# Editing a minibinder against a Streptomyces protease inhibitor

The starting design is a 69-residue minibinder that lays a helix and a strand against the β-sheet of its target, a subtilase-type protease inhibitor from Streptomyces. Every structure here is computed, and every verdict on binding comes from a prediction rather than a measurement.

Target sequence: MIISTVARRLAAASLTAAALAAPLLMSPTAHADSPESTLFLTVSGSENTWIRGIALQCPATSQGHHPKAAEACAALDEAGGDVDRLPGNPHLCPLIYDPVTVTAKGMYDGDTVDWQRTYPNACAMEAAAGPVFEF

Starting design: MFKINLKEVSFEEFVDTMGEIAKEEPPDVSVVEEGGEIFIFVAEDEDAEKFRERFEEELRKVRERRRRQ

Structure prediction before any mutation:
């Protein structure tokens, strides 16, 4: 009886194999490690009469603009990312009330950071906090 | 250069927004305030427009979160 023919085409089998093999050739996206710490820092005077701000990346890179980035990163590491534990740069200060507020917001060592402190004057701030806010 | 009017964006909103930006990528900027305006200096003018758009996007998110509370 009939010898025809119909069949055809089958490379279909290779279709399935190729599709499955493609996943083996595609690596999952490996995440490059982000910087461990990225903070936006501000220093401001009373009633925000002046404001300065800068980014800090830790560990420090040559592309950052913080003028004391390496020292600031070392101080934060010593403090475990806690601004209240910064070693500072102790020195004598006048007893003038001209308050300065500092903020640090972003990420430190994978944790969200949201700090704010007010010091009685800039000298006291520098003595207590050291290089982190000296920009 | 990009500037922000402190009558339109509060200091708290500004620092929160900058903190959100820093969580993803530290901004390559420096900031000075004068006369109730914050001046944000970006390394190149072309990057300033991109930074402005990013800031406004993150500011909207910050404002939305505050409304949900």

The binder's first helix crosses the sheet, resting F14 and M18 on target F40. Its second strand pairs backbone to backbone with target I51 and G53, and the loop between helix and strand passes target T38, Q57 and H65.

Each round edits the parent sequence, meaning the best binder so far, and edits carry forward only when they improve on it.

## The helix and the loop beyond it

Round 1 tries V15E/K23Q in the helix, where V15 touches target K105 and K23 lies against target G106 and M107. Predicted affinity falls. The binder cannot be placed with confidence, so its new contacts are unknown. Putting a charge in place of a nonpolar contact may be costly, but neither edit is tested alone.

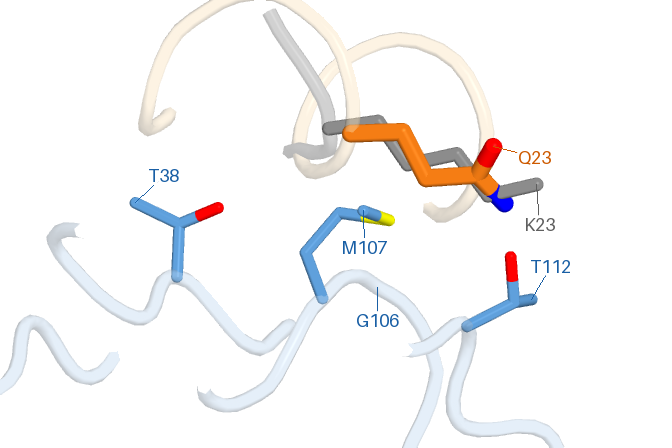
K23Q near target G106, M107 and T112, with the old side chain gray, the new one orange and target residues blue. The close-ups each come from a single predicted structure, whose polar contacts are dashed; the text goes by what most predictions agree on, which may be fewer bonds.

Round 2 makes A22M at a helix alanine that touches target L39 and has a backbone hydrogen bond to target T38. The calculation favors it, and M22 joins the parent sequence. Methionine keeps those contacts and also packs against target T38, F40 and A55. Its long, flexible side chain probably covers a patch that alanine cannot reach.

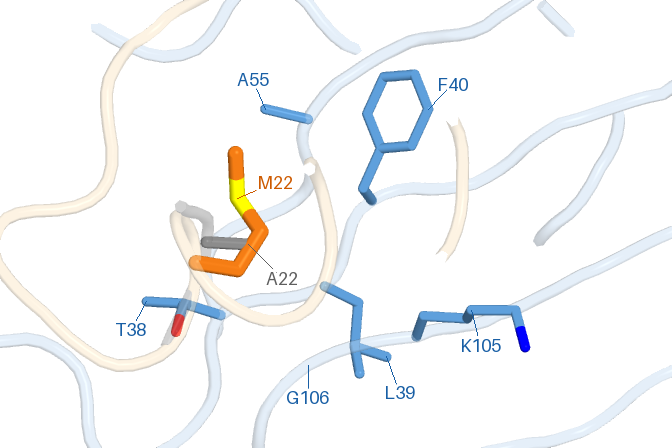
A22M beside target T38, L39, F40 and A55.

In round 3, D28F replaces a loop aspartate that hydrogen-bonds to target H65. Predicted affinity holds about level, so D28 stays. The ring settles against target Q63 and G64, apparently trading a polar contact for packing of similar worth.

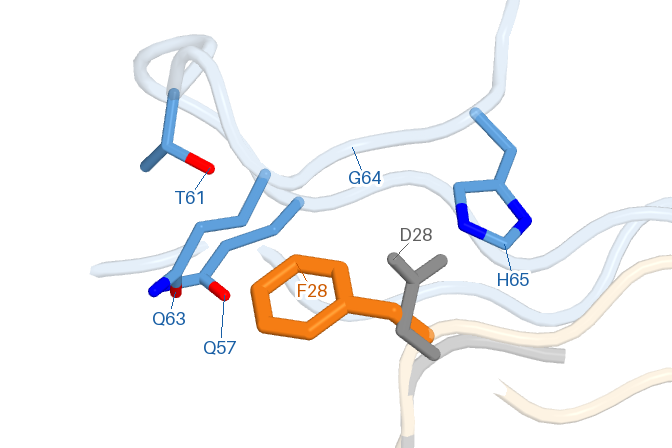
D28F near target Q63, G64 and H65.

Round 4 tests P27V, at a loop proline that only grazes target A55. The result is a predicted gain, and V27 is kept. Valine makes the same faint contact, while binder K23 regains target G106 and binder M22 loses target L39 and its hydrogen bond to target T38. These contacts do not explain the gain, though removing proline may let the loop relax.

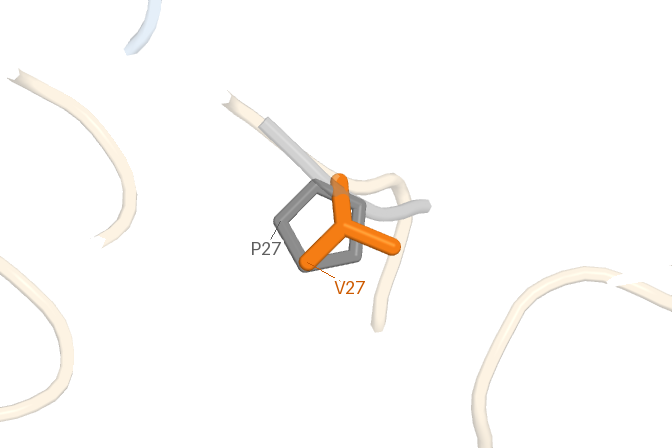
P27V, with no target residue close enough to be drawn.

Round 5 combines M22E/P26S. The methionine covers target T38, F40 and A55, and the proline leans on target T38. The pair is inferior by the score and is dropped. E22 loses target A55 but gains a backbone hydrogen bond to target T38, and S26 hydrogen-bonds to target Q57. Those bonds may not repay the cost of pressing a charge against a largely nonpolar patch.

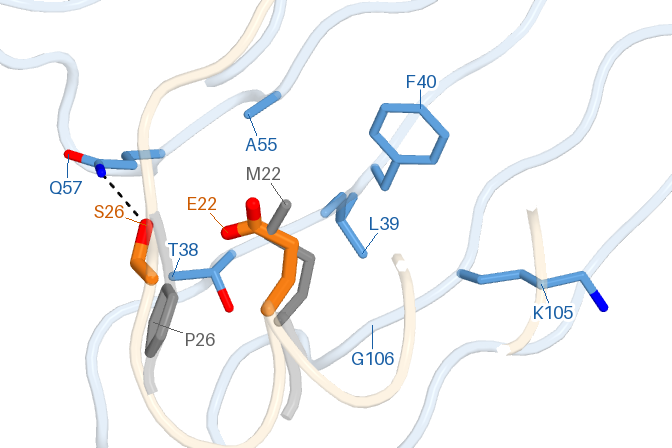
M22E/P26S with target T38, F40, A55 and Q57.

## The paired strand and its surroundings

Round 6 brings V15I/K23R/E33Q. V15 meets target K105, K23 meets target G106 and M107, and the strand's E33 pairs with target I51. Predicted affinity rises, and all three edits carry forward. I15 adds target T103, R23 rests on target M107, and Q33 adds a hydrogen bond to the backbone of target N48. Glutamine can donate such a bond where glutamate cannot, a plausible benefit that this round does not isolate.

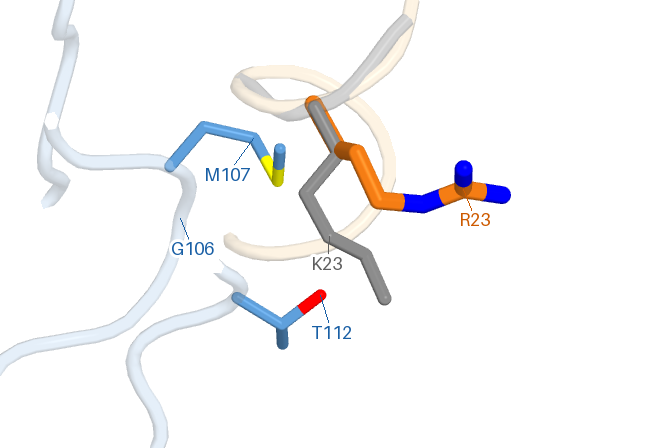
K23R beside target G106, M107 and T112.

Round 7 tries D16Q/V29Y. The helix's D16 forms a salt bridge with target K105, though it sits near the like-charged target D114. The strand's V29 touches target F40 and pairs with target A55. A large predicted loss follows, and both edits are discarded. Q16 merely brushes target K105, while Y29 keeps its pairing and adds packing against target A55. The broken salt bridge, crowding by tyrosine, or both could be responsible.

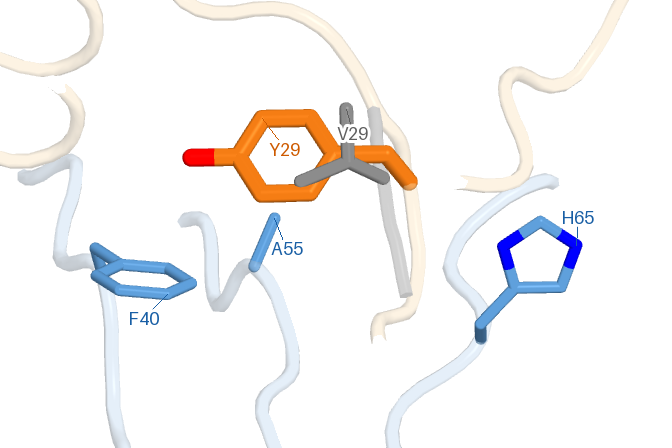
V29Y with target F40, A55 and H65.

Round 8 repeats D28F on the current parent sequence, whose aspartate still hydrogen-bonds to target H65. The calculation again has no clear preference, and D28 remains. Phenylalanine now touches target Q57 as well as Q63 and G64, which seems only to compensate for the lost bond.

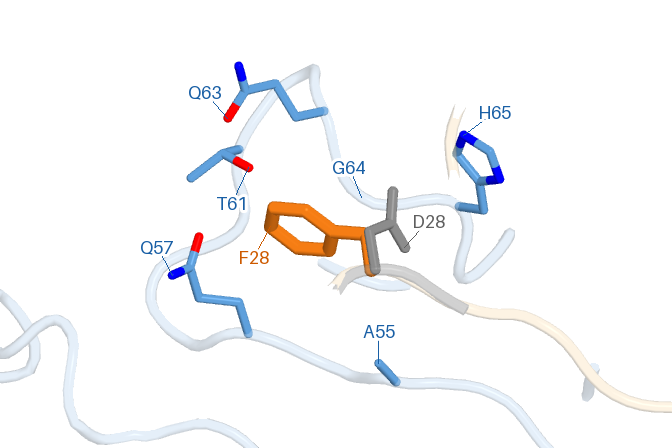
D28F among target Q57, Q63, G64 and H65.

Round 9 makes M22A/S30N/Q33E. M22 covers target T38, F40 and A55, the strand's S30 skims target G53 and I54, and Q33 hydrogen-bonds to target N48 and I51. The set is disfavored by the calculation and left behind. N30 packs against target I54, but A22 reaches only target T38 and E33 loses its hydrogen bonds. Undoing earlier edits at 22 and 33 is the likely cause, although their shares are unknown.

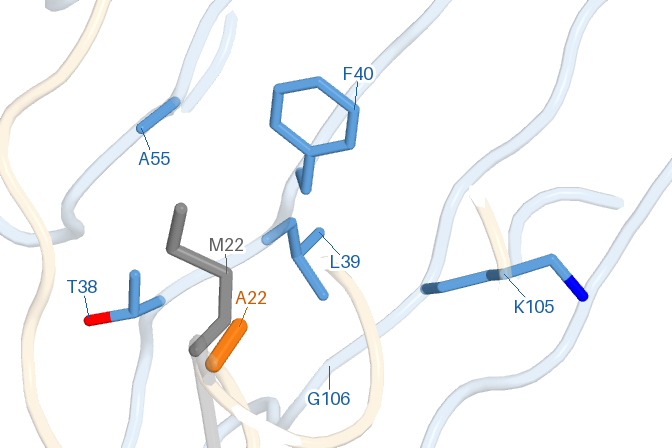
M22A beside target T38, L39, F40 and A55.

Round 10 tests M18W/S30L, where M18 rests on target F40 and S30 lightly touches target G53 and I54. Predicted affinity falls sharply, so the parent sequence stands. W18 spreads over target F40, I51, R52 and G53, while L30 finds no lasting contact. The binder shifts, its strand makes new backbone bonds to target T49 and I51, and its F14 leaves target F40. Tryptophan may be too bulky for the original fit, though leucine could also contribute.

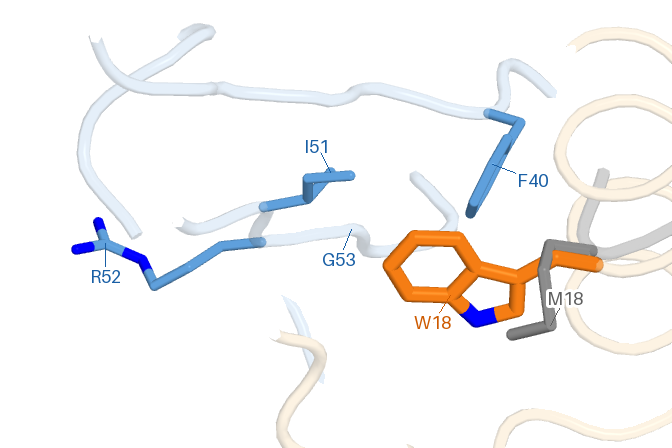
M18W near target F40, I51, R52 and G53, with the old binder laid onto the new pose.

## The loops at the rim

Round 11 pairs P26R/F41Y. P26 lies against target T38, while F41, in the binder's third strand, has no stable target contact. The pair is superior by the score, and both edits are kept. R26 forms a salt bridge with target E36 and a hydrogen bond to target Q57, and binder D28 switches from target H65 to Q57. Y41 stays out of contact, so arginine's polar links are the likelier explanation, though they are not tested separately.

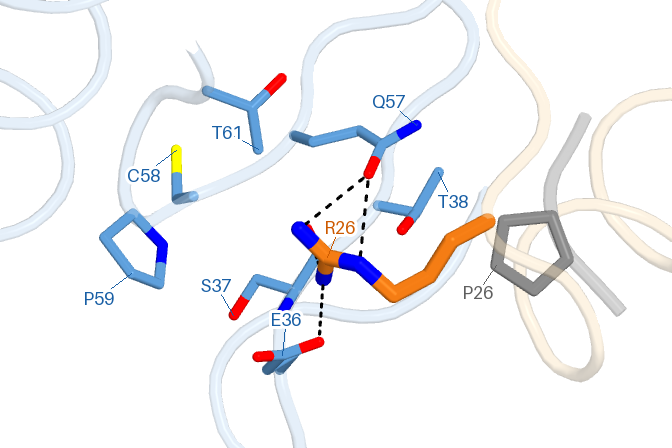
P26R with target E36, T38 and Q57.

Round 12 makes A43G at a loop alanine that just reaches target H65. Predicted affinity is essentially unchanged, and A43 stays. Glycine has no lasting target contact, and binder D28 swings from target Q57 back to H65. Those partners may be roughly interchangeable.

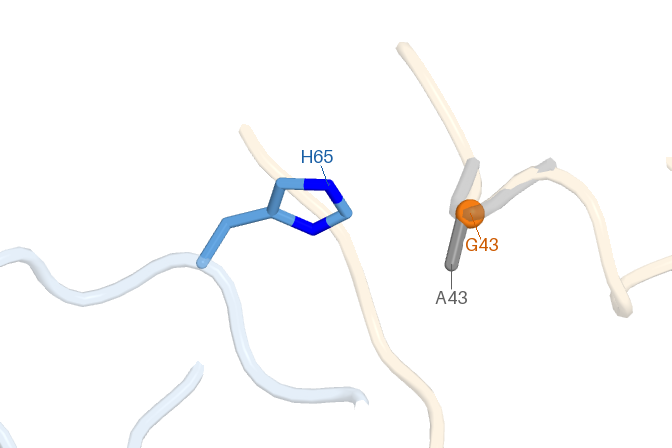
A43G near target H65.

## Across the sheet face and beyond

Round 13 tries I15L, where isoleucine packs against target T103 and K105. The two are about equal by the score, so I15 remains. Leucine also reaches target F40 and T42, suggesting that extra nonpolar contact from this position adds little.

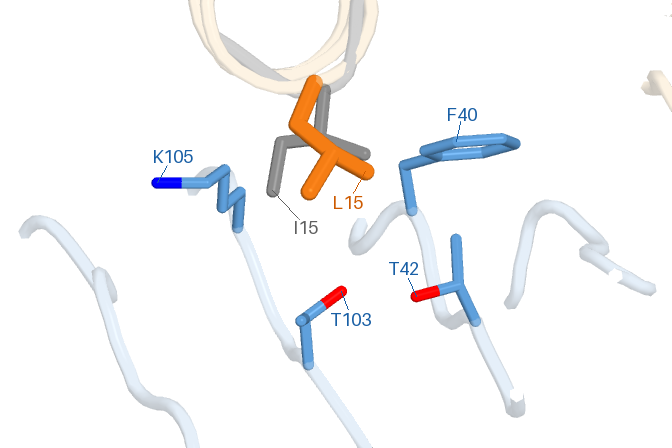
I15L among target F40, T42, T103 and K105.

Round 14 restores two starting residues with I15V/R23K. I15 touches target T103 and K105, while R23 by now lies along target G106, M107 and T112 and hydrogen-bonds to the G106 backbone. There is no clear predicted gain or loss, and the parent sequence is retained. V15 gives up target T103, and K23 gives up target T112 and the hydrogen bond. Those contacts seem dispensable, which points to E33Q as the useful edit in round 6, although the background has since changed.

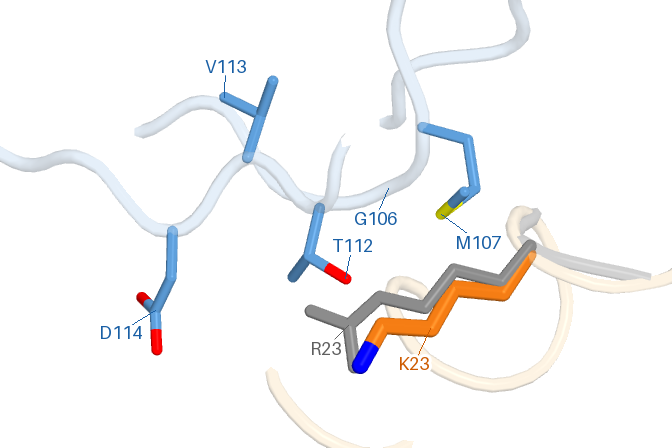
R23K beside target G106, M107 and T112.

In round 15, V31F replaces a strand valine that touches target F40 and pairs with target G53. The calculation strongly disfavors it, and V31 stays. The backbone pairing survives and the ring adds target T42, I51 and R52, but binder Q33 loses its bond to target N48 and binder D28 its bond to target Q57. A large ring in this snug spot probably disturbs the surrounding fit.

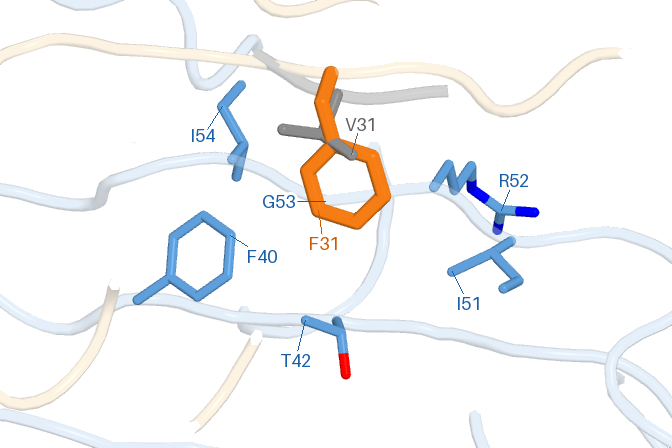
V31F with target F40, T42, I51, R52 and G53.

Round 16 tests K50R in the binder's second helix, where lysine makes no consistent target contact. Predicted affinity stays about the same, and the edit is not adopted. Arginine is also out of contact and carries the same charge, which presumably explains the tie.

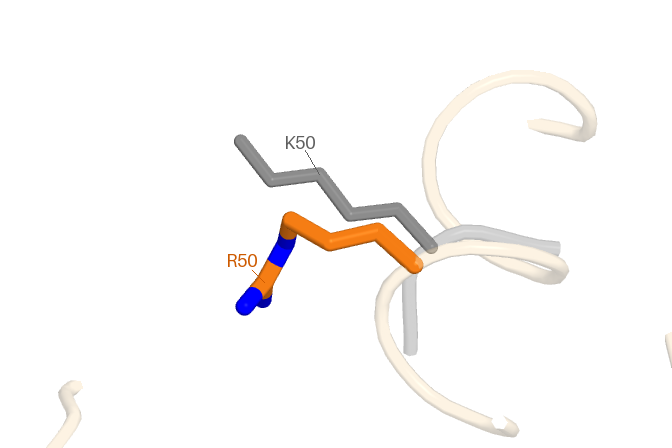
K50R, with no target residue near enough to be drawn.

## The whole interface

The best design comes from round 11 and carries V15I/A22M/K23R/P26R/P27V/E33Q/F41Y. It is far superior to the starting design by the score, and its interface is predicted with confidence.

Final design: MFKINLKEVSFEEFIDTMGEIMREERVDVSVVQEGGEIFIYVAEDEDAEKFRERFEEELRKVRERRRRQ

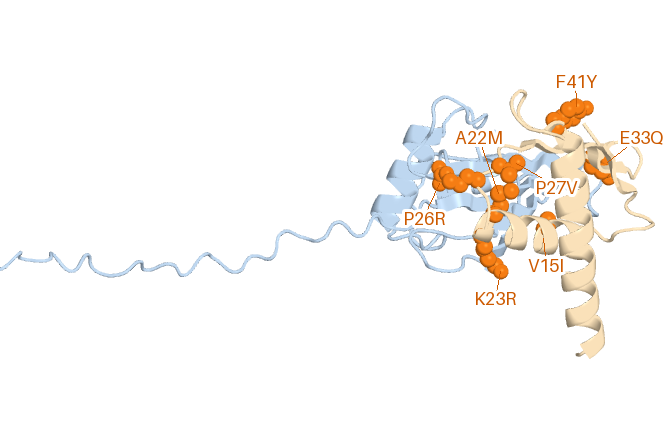
The final complex, with the target pale blue, the binder pale orange and side chains that differ from the start as orange spheres.

The predictions favor a nonpolar cover over target F40, supplied by binder F14, M18, M22, V29 and V31. Methionine at 22 has the clearest support, since it helps as a lone edit. Binder positions 29, 31 and 33 pair with the backbone of target A55, G53 and I51, and glutamine appears preferable to glutamate at 33.

Around that center, the favored design matches charges, with binder D16 facing target K105 and binder R26 facing target E36, though the evidence for each comes from paired edits. Valine is preferred to proline at binder position 27. Other binder positions are tolerant: 15 accepts valine, isoleucine or leucine, 23 lysine or arginine, and 28 aspartate or phenylalanine.

The predictions argue against large aromatics in the center, directly at binder position 31 and through paired edits at 18 and 29. Glutamate at 15 or 22 also appears only in disfavored pairs. On this sheet, the calculation favors side chains that fit the available space, even when a bulkier one touches more of the target.